# Nanobody mutations against an Enterobacteriaceae DUF1398 family protein

Target, a DUF1398 family protein: MEFNEMIHGLFQQVRSKSNFFRFLTDLKHNNVSYYIYFVATGNVKIVTKADTYISMKSHRGLIKINAHASSGLAQIAAKRHFTGITEFDQYCQELARAGVFKWVVDIEDETRHYWSKDNTLLHTENFIKPT

Starting nanobody (both chains are numbered sequentially): EVQLLESGGGLVQPGGSLRLSCAASGRTSSIKAIGWFRQAPGKGREFVATIILIFNLAYYGDSVKGRFTISRDNSKNTAYLQMNSLRAEDTAVYYCAAITKLNVEIDDEEDYDYWGQGTQVTVSS

Here is the predicted structure of the unmutated complex.
């Protein structure tokens, strides 16, 4: 499984959605509680239910996070991306403009939560499982 | 403990391919990830690729992404690095390394606690 495809979580193709679902199942089987994508850096942290972790650094260029957070802009950025209008790079740029510092995927609940730098929850979405 | 043995290095022309192997022995059930670093003459070690065994995830350095593929066998005792579209700047000693602990950064060489002796890869016309 390729890391970026799995962590990004957007799979418009049936095969890609099946790979993401398998990825979530593998993480759950390995006692993973959640993972975090940091919008400014592209870094990822995978955290277990025992609070142990594996981190991956990105070498992506830094993106400035807007100091003013907007739930409306965060919701629009997510909707545009997961309906196929924007690619992942543009998604990150739009999230940064919305003041999103990180997004967290909860493995048990199968949800994504978008957080500002001061830990305000800006938007929550549920995954659409393949049929 | 864990012992790592690299093989598959050699001389290849630019644009060619090589496949490196890393055979692990000893307490292999403790291995969480197996990866590759490389060191060109006069340079520090550079992260190449790692497979995180417990999540079945492959992670690549930017300089090799799209050209190299890391994989493992069914026993999880051997990792492979398939190197395609080789360039002169890929010339280095390639080291296999393993992580047996958690709370690590997967591309940080200081978090790898077992190392092979290295295998030479030379890309030259």
């Amino acid at each position: 499984m390729e890391f970026n495809e799995m962590i990004h979580g957007l799979f418009q193709q049936v095969r890609s959605k099946s790979n993401f679902f398998r990825f979530l199942t593998d993480l759950k089987h390995n006692n993973v509680s959640y993972y975090i994508y940091f919008v400014a850096t592209g870094n990822v942290k995978i955290v277990t239910k025992a609070d142990t972790y594996i981190s991956m650094k990105s070498h992506r260029g830094l993106i400035k996070i807007n100091a003013h957070a907007s739930s409306g802009l965060a919701q629009i950025a997510a909707k545009r991306h997961f309906t196929g209008i924007t690619e992942f790079d543009q998604y990150c740029q739009e999230l940064a403009r919305a003041g999103v510092f990180k997004w967290v995927v909860d493995i048990e609940d199968e949800t994504r939560h978008y957080w500002s730098k001061d830990n305000t929850l800006l938007h929550t979405e549920n995954f659409i499982k393949p049929t | 403990e864990v012992q790592l043995l690299e093989s598959g290095g050699g001389l290849v022309q630019p644009g060619g391919s090589l496949r490196l192997s890393c055979a692990a022995s000893g307490r292999t059930s403790s291995i969480k990830a197996i990866g590759w670093f490389r060191q060109a003459p006069g340079k520090g070690r550079e992260f190449v690729a790692t497979i995180i065994l417990i999540f079945n995830l492959a992670y690549y350095g930017d300089s090799v992404k799209g050209r190299f593929t890391i994989s493992r066998d069914n026993s999880k005792n051997t990792a492979y690095l398939q190197m395609n579209s080789l360039r002169a700047e890929d010339t280095a000693v390639y080291y296999c390394a393993a992580i047996t602990k958690l709370n690590v950064e997967i591309d940080d060489e200081e978090d790898y606690d077992y190392w092979g002796q290295g295998t030479q890869v030379t890309v030259s016309s």

All structures and effects on binding described here are computed predictions, not laboratory measurements.

## Val104→Gln

With Val104→Gln in CDR3, the design scores far below the starting nanobody, which remains the baseline. Val104 makes backbone hydrogen bonds with target Tyr53 and Ser55, whereas the mutant has no reliable predicted placement. Valine favors an extended backbone, so flexible glutamine may support this strand pairing less well.

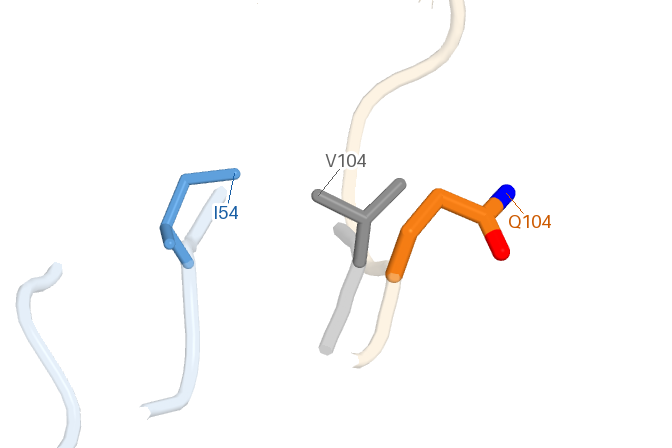
Val104→Gln near target Ile54, with the old side chain gray, the new one orange and target residues blue. Only one of the repeated predictions is pictured each time, with dashes for its possible hydrogen bonds; the discussion ignores those that don't recur across predictions.

## Asn103→Tyr

Asn103→Tyr, also in CDR3, falls far below the baseline. Asn103 lies against target Thr52 and Tyr53 and hydrogen-bonds to the Tyr53 backbone through both its main chain and its side chain. The mutant cannot be docked with confidence, perhaps because a bulky ring cannot reproduce that close polar contact.

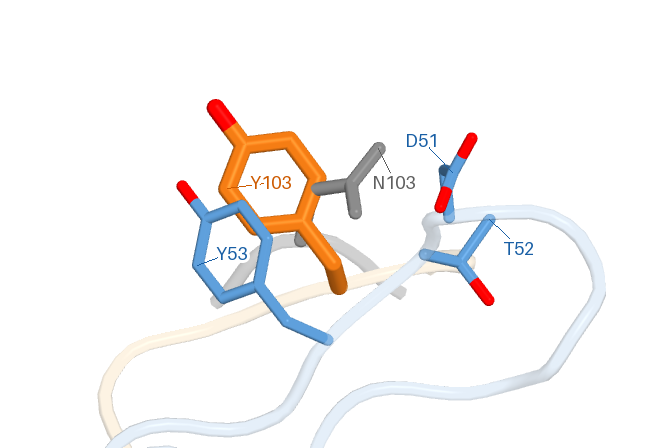
Asn103→Tyr, overlaid on the baseline pose, with target Asp51, Thr52 and Tyr53.

## Phe55→Trp

The CDR2 mutation Phe55→Trp scores above the baseline and is carried forward. Phe55 contacts target Leu27, Asn30, Val32 and Ile46. Tryptophan keeps these, reaches target Thr48 and Ile54, and hydrogen-bonds to the Asn30 backbone, while binder Ile54 loses its bond to Asn30. Binder Asn56 and Leu57 also engage target Met1. The indole probably suits this largely hydrophobic patch by combining a broader ring with a hydrogen-bond donor.

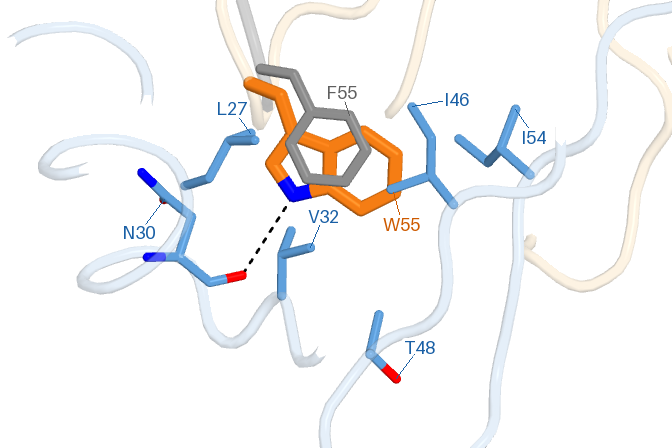
Phe55→Trp among target Leu27, Asn30, Val32, Ile46, Thr48 and Ile54.

## Ile52→Thr

Ile52→Thr in CDR2 puts the design far below the Trp55 baseline. Binder Ile52 rests on target Ile54, and with threonine the model finds no dependable binding arrangement. A smaller, more polar side chain likely covers this hydrophobic spot poorly.

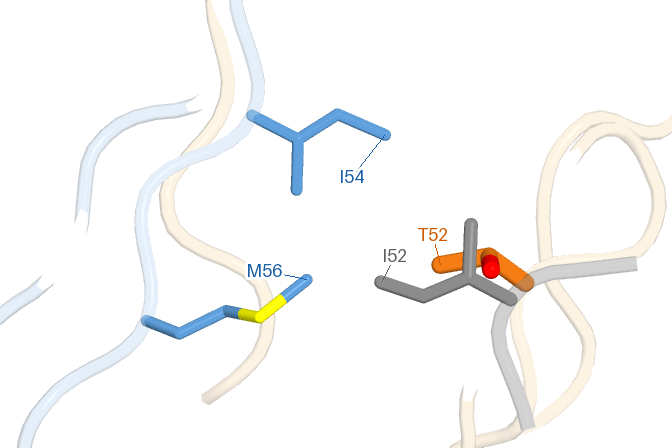
Ile52→Thr beside target Ile54 and Met56.

## Ile52→Met + Ile54→Leu

Together, Ile52→Met + Ile54→Leu in CDR2 score far below the baseline. Met52 keeps the contact with target Ile54 and adds target Met56. Leu54 lies against and hydrogen-bonds to target Asn30, which binder Ile54 only grazes. These added contacts do not explain the drop, and neither mutation can be singled out.

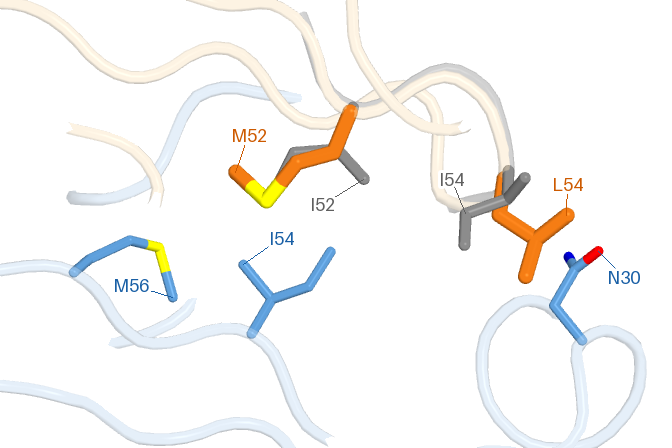
Ile52→Met + Ile54→Leu with target Asn30, Ile54 and Met56.

## Trp55→Phe + Asn103→Asp

The design carrying Trp55→Phe + Asn103→Asp comes in below the baseline. Phe55 gives up target Thr48 and the hydrogen bond to the Asn30 backbone, although binder Ile54 regains its own bond to Asn30. Asp103 preserves the contacts of asparagine. Undoing the favorable tryptophan plausibly contributes, but a cost from the new charge cannot be excluded.

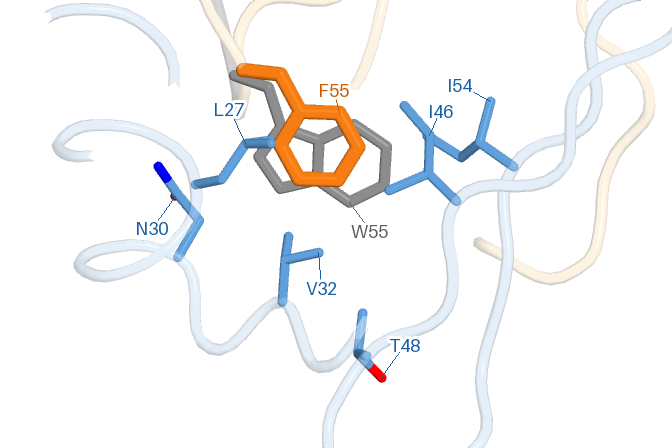
Trp55→Phe among target Leu27, Asn30, Val32, Ile46, Thr48 and Ile54.

## Asn56→Tyr + Glu105→Asp

Asn56→Tyr in CDR2 + Glu105→Asp in CDR3 scores far below the baseline. Tyr56 loses the backbone hydrogen bond that Asn56 makes with target Met1, and binder Leu57 also leaves Met1. The shorter Asp105 retains the salt bridge to target Lys57 and trades packing on target Ser55 for a hydrogen bond. A looser hold on the target's N-terminus may be responsible, though the mutations are not separated.

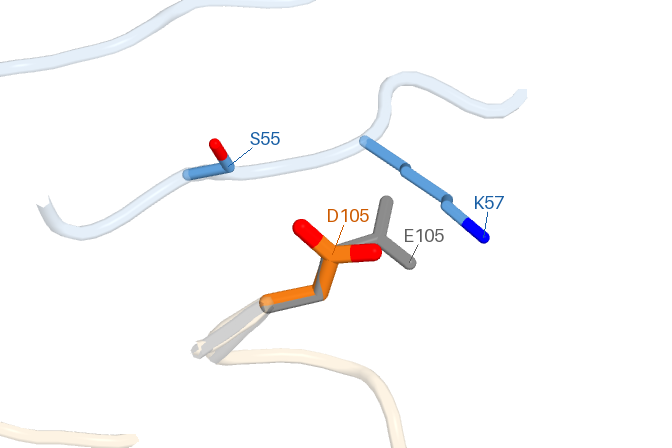
Glu105→Asp with target Ser55 and Lys57.

## Ala58→Asn + Asp107→Asn

Ala58→Asn in CDR2 + Asp107→Asn in CDR3 lifts the design above the baseline, and both are kept. Position 58 retains its backbone hydrogen bonds with target Met1 and Phe3. Asp107 only brushes the target, whereas Asn107, whose amide can donate a hydrogen bond, lies against Lys57 and bonds to its backbone. Binder Tyr59 loses its bond to that backbone, and binder Leu57 and Val104 lose target Met6 and Ile54, respectively. The gain belongs to the pair.

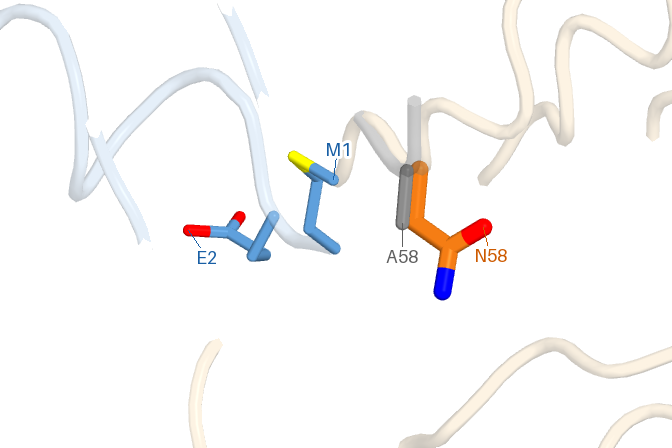
Ala58→Asn beside target Met1 and Glu2.

## Ile54→Tyr

Binder Ile54→Tyr scores about level with the new baseline and is not adopted. Isoleucine makes only marginal contact with target Asn30 and Ile54. Tyr54 forms a hydrogen bond to Asn30 through its backbone, while binder Leu102 loses target Ile54. The ring itself appears to add little.

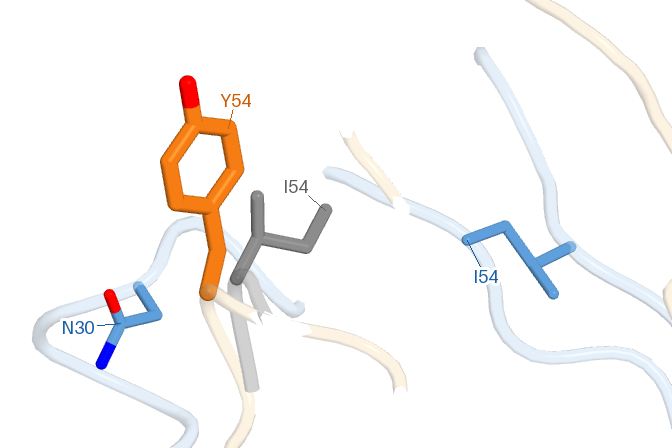
Binder Ile54→Tyr near target Asn30 and Ile54.

## Leu57→Met + Val104→Tyr

Combining Leu57→Met in CDR2 with Val104→Tyr in CDR3 gives a design that scores below the baseline. Met57 keeps target Phe3 but exchanges Phe23 for Met6. Tyr104 preserves the strand pairing and contacts target Ile54, which binder Leu102 loses. Binder Trp55 gains target Phe3 but loses Leu27 and Thr48. The repacking may fit the hydrophobic surface less well, and either mutation could cause it.

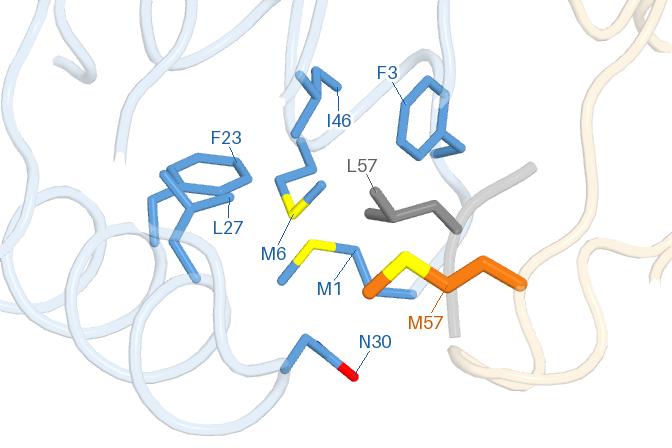
Leu57→Met with target residues including Phe3, Met6, Phe23 and Leu27.

## Asn103→Val

Asn103→Val lands far below the baseline. The contacts of Asn103 with target Thr52 and Tyr53 give way to an uncertain docking geometry. Valine is small, so bulk alone seems not to explain this position's sensitivity; it also lacks a polar group for the Tyr53 backbone.

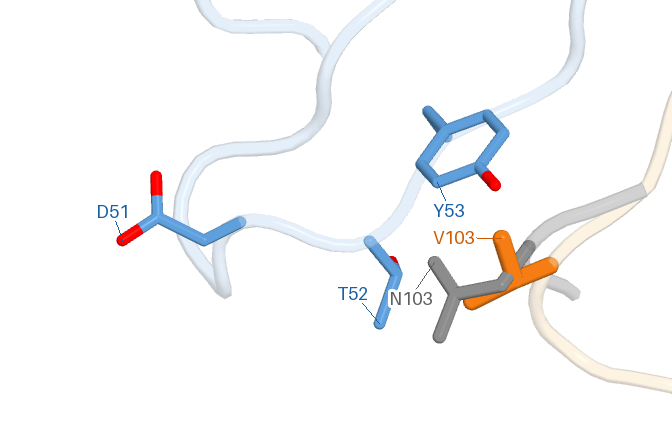
Asn103→Val, overlaid on the baseline pose, with target Asp51, Thr52 and Tyr53.

## Asn103→Ile

For Asn103→Ile, the design scores far below the baseline. Again no convincing complex is predicted. Like valine, isoleucine is β-branched and nonpolar, which supports the inference that the side-chain hydrogen bond to target Tyr53 matters more than added hydrophobic surface.

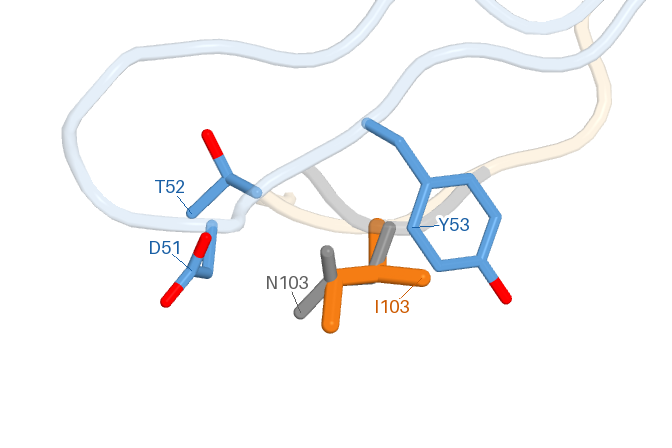
Asn103→Ile near target Asp51, Thr52 and Tyr53.

## Asn58→Ser + Asn103→Gln

Asn58→Ser + Asn103→Gln scores below the baseline. Ser58 keeps the backbone bonds to target Met1 and Phe3, and Gln103 keeps all the contacts with target Thr52 and Tyr53. Binder Leu57 swaps target Phe3 for Met6. Like aspartate, glutamine preserves the pose, consistent with a need for a fairly compact polar group at 103. The contacts do not clearly account for the decline.

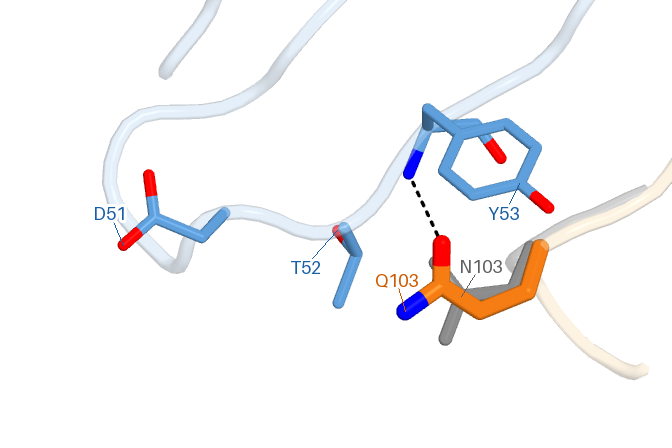
Asn103→Gln near target Asp51, Thr52 and Tyr53.

## Leu102→Ile

Leu102→Ile in CDR3 roughly matches the baseline, which stays unchanged. Leucine touches target Thr52 and Ile54, but isoleucine touches only Thr52. Binder Tyr59 recovers its hydrogen bond to the backbone of target Lys57, possibly offsetting the lost packing.

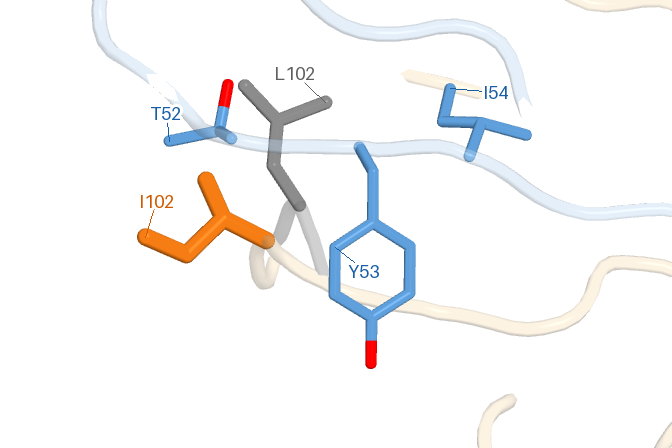
Leu102→Ile with target Thr52, Tyr53 and Ile54.

## Leu102→Phe

With Leu102→Phe, the design scores above the baseline and replaces it. Phenylalanine retains target Thr52 and Ile54 and extends to Thr48. Binder Leu57 regains target Met6, and binder Val104 regains target Ile54 while losing its backbone bond with Tyr53. The larger, flat ring probably covers this strand surface better than either aliphatic side chain.

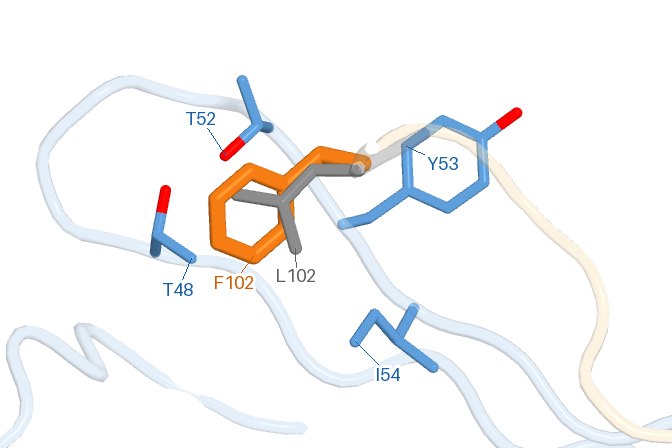
Leu102→Phe with target Thr48, Thr52, Tyr53 and Ile54.

## Lys32→Glu

The CDR1 charge reversal Lys32→Glu drops below the Phe102 baseline. Neither residue makes a persistent contact with the target, so direct interactions offer no explanation. Longer-range electrostatics or a change in loop conformation could be involved.

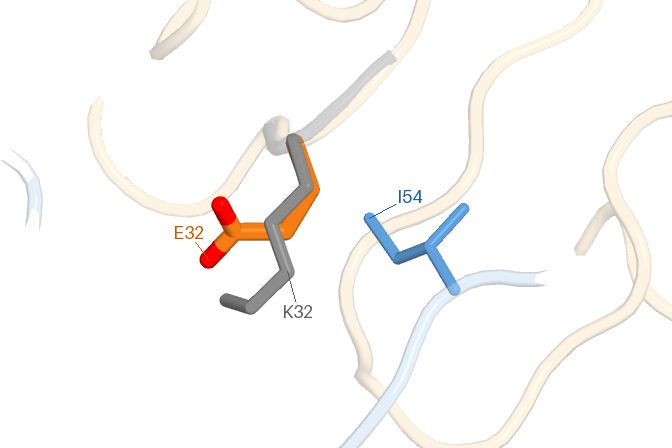
Lys32→Glu shown with target Ile54.

## Asn58→Phe

Asn58→Phe scores on a par with the baseline and is not retained. The backbone bonds to target Met1 and Phe3 persist, and the ring adds packing on target Met1 and Glu2. Since alanine, asparagine, serine and phenylalanine all keep these bonds, position 58 seems to act mainly through its backbone.

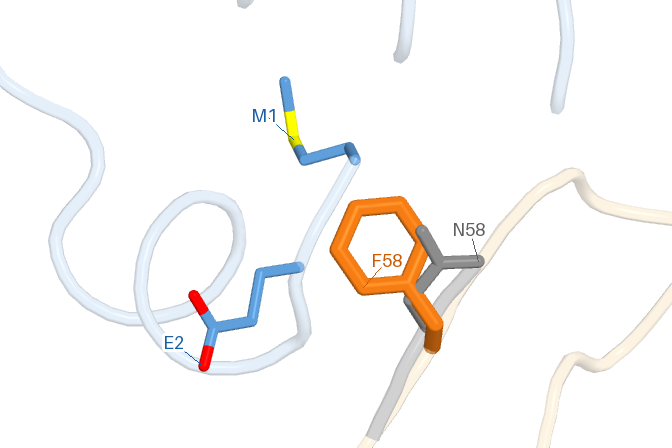
Asn58→Phe beside target Met1 and Glu2.

## Phe55→Trp + Ala58→Asn + Leu102→Phe + Asp107→Asn

The best design carries these four mutations, scores far above the starting nanobody and has a confidently predicted interface.

Final sequence: EVQLLESGGGLVQPGGSLRLSCAASGRTSSIKAIGWFRQAPGKGREFVATIILIWNLNYYGDSVKGRFTISRDNSKNTAYLQMNSLRAEDTAVYYCAAITKFNVEINDEEDYDYWGQGTQVTVSS

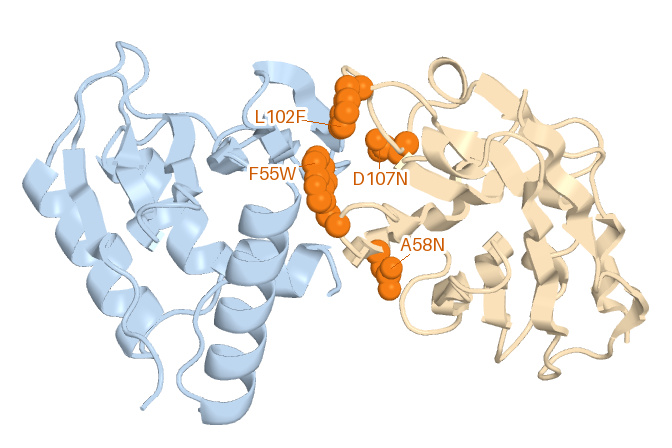
The final complex, with the target pale blue, the binder pale orange and side chains that differ from the start as orange spheres.

## What the predictions favor

The predictions favor a binder that pairs its backbone with two stretches of the target and covers the neighboring hydrophobic surface. CDR3 residues 103, 104 and 106 follow the strand containing target Tyr53 and Ser55, while CDR2 residues 56 and 58 bond to the target's N-terminus.

Large aromatics are preferred at binder 55 and 102: tryptophan against target Leu27, Val32, Ile46, Thr48 and Ile54, and phenylalanine against target Thr48, Thr52 and Ile54. Binder Ile52 and Val104 also cover target Ile54, and binder Leu57 covers target Phe3, Met6 and Phe23. Position 103 favors asparagine, a compact polar partner for the target Tyr53 backbone. Binder Asn107 bonds to target Lys57, although its benefit is seen only together with Asn58. Binder 54 and 58 tolerate an aromatic ring without gain.

The mutations to avoid are tyrosine, valine or isoleucine at 103, glutamine at 104, threonine at 52 and, less severely, glutamate at 32. The pairs Ile52→Met + Ile54→Leu and Asn56→Tyr + Glu105→Asp are also strongly disfavored, and the first shows that more contacts need not mean stronger predicted binding.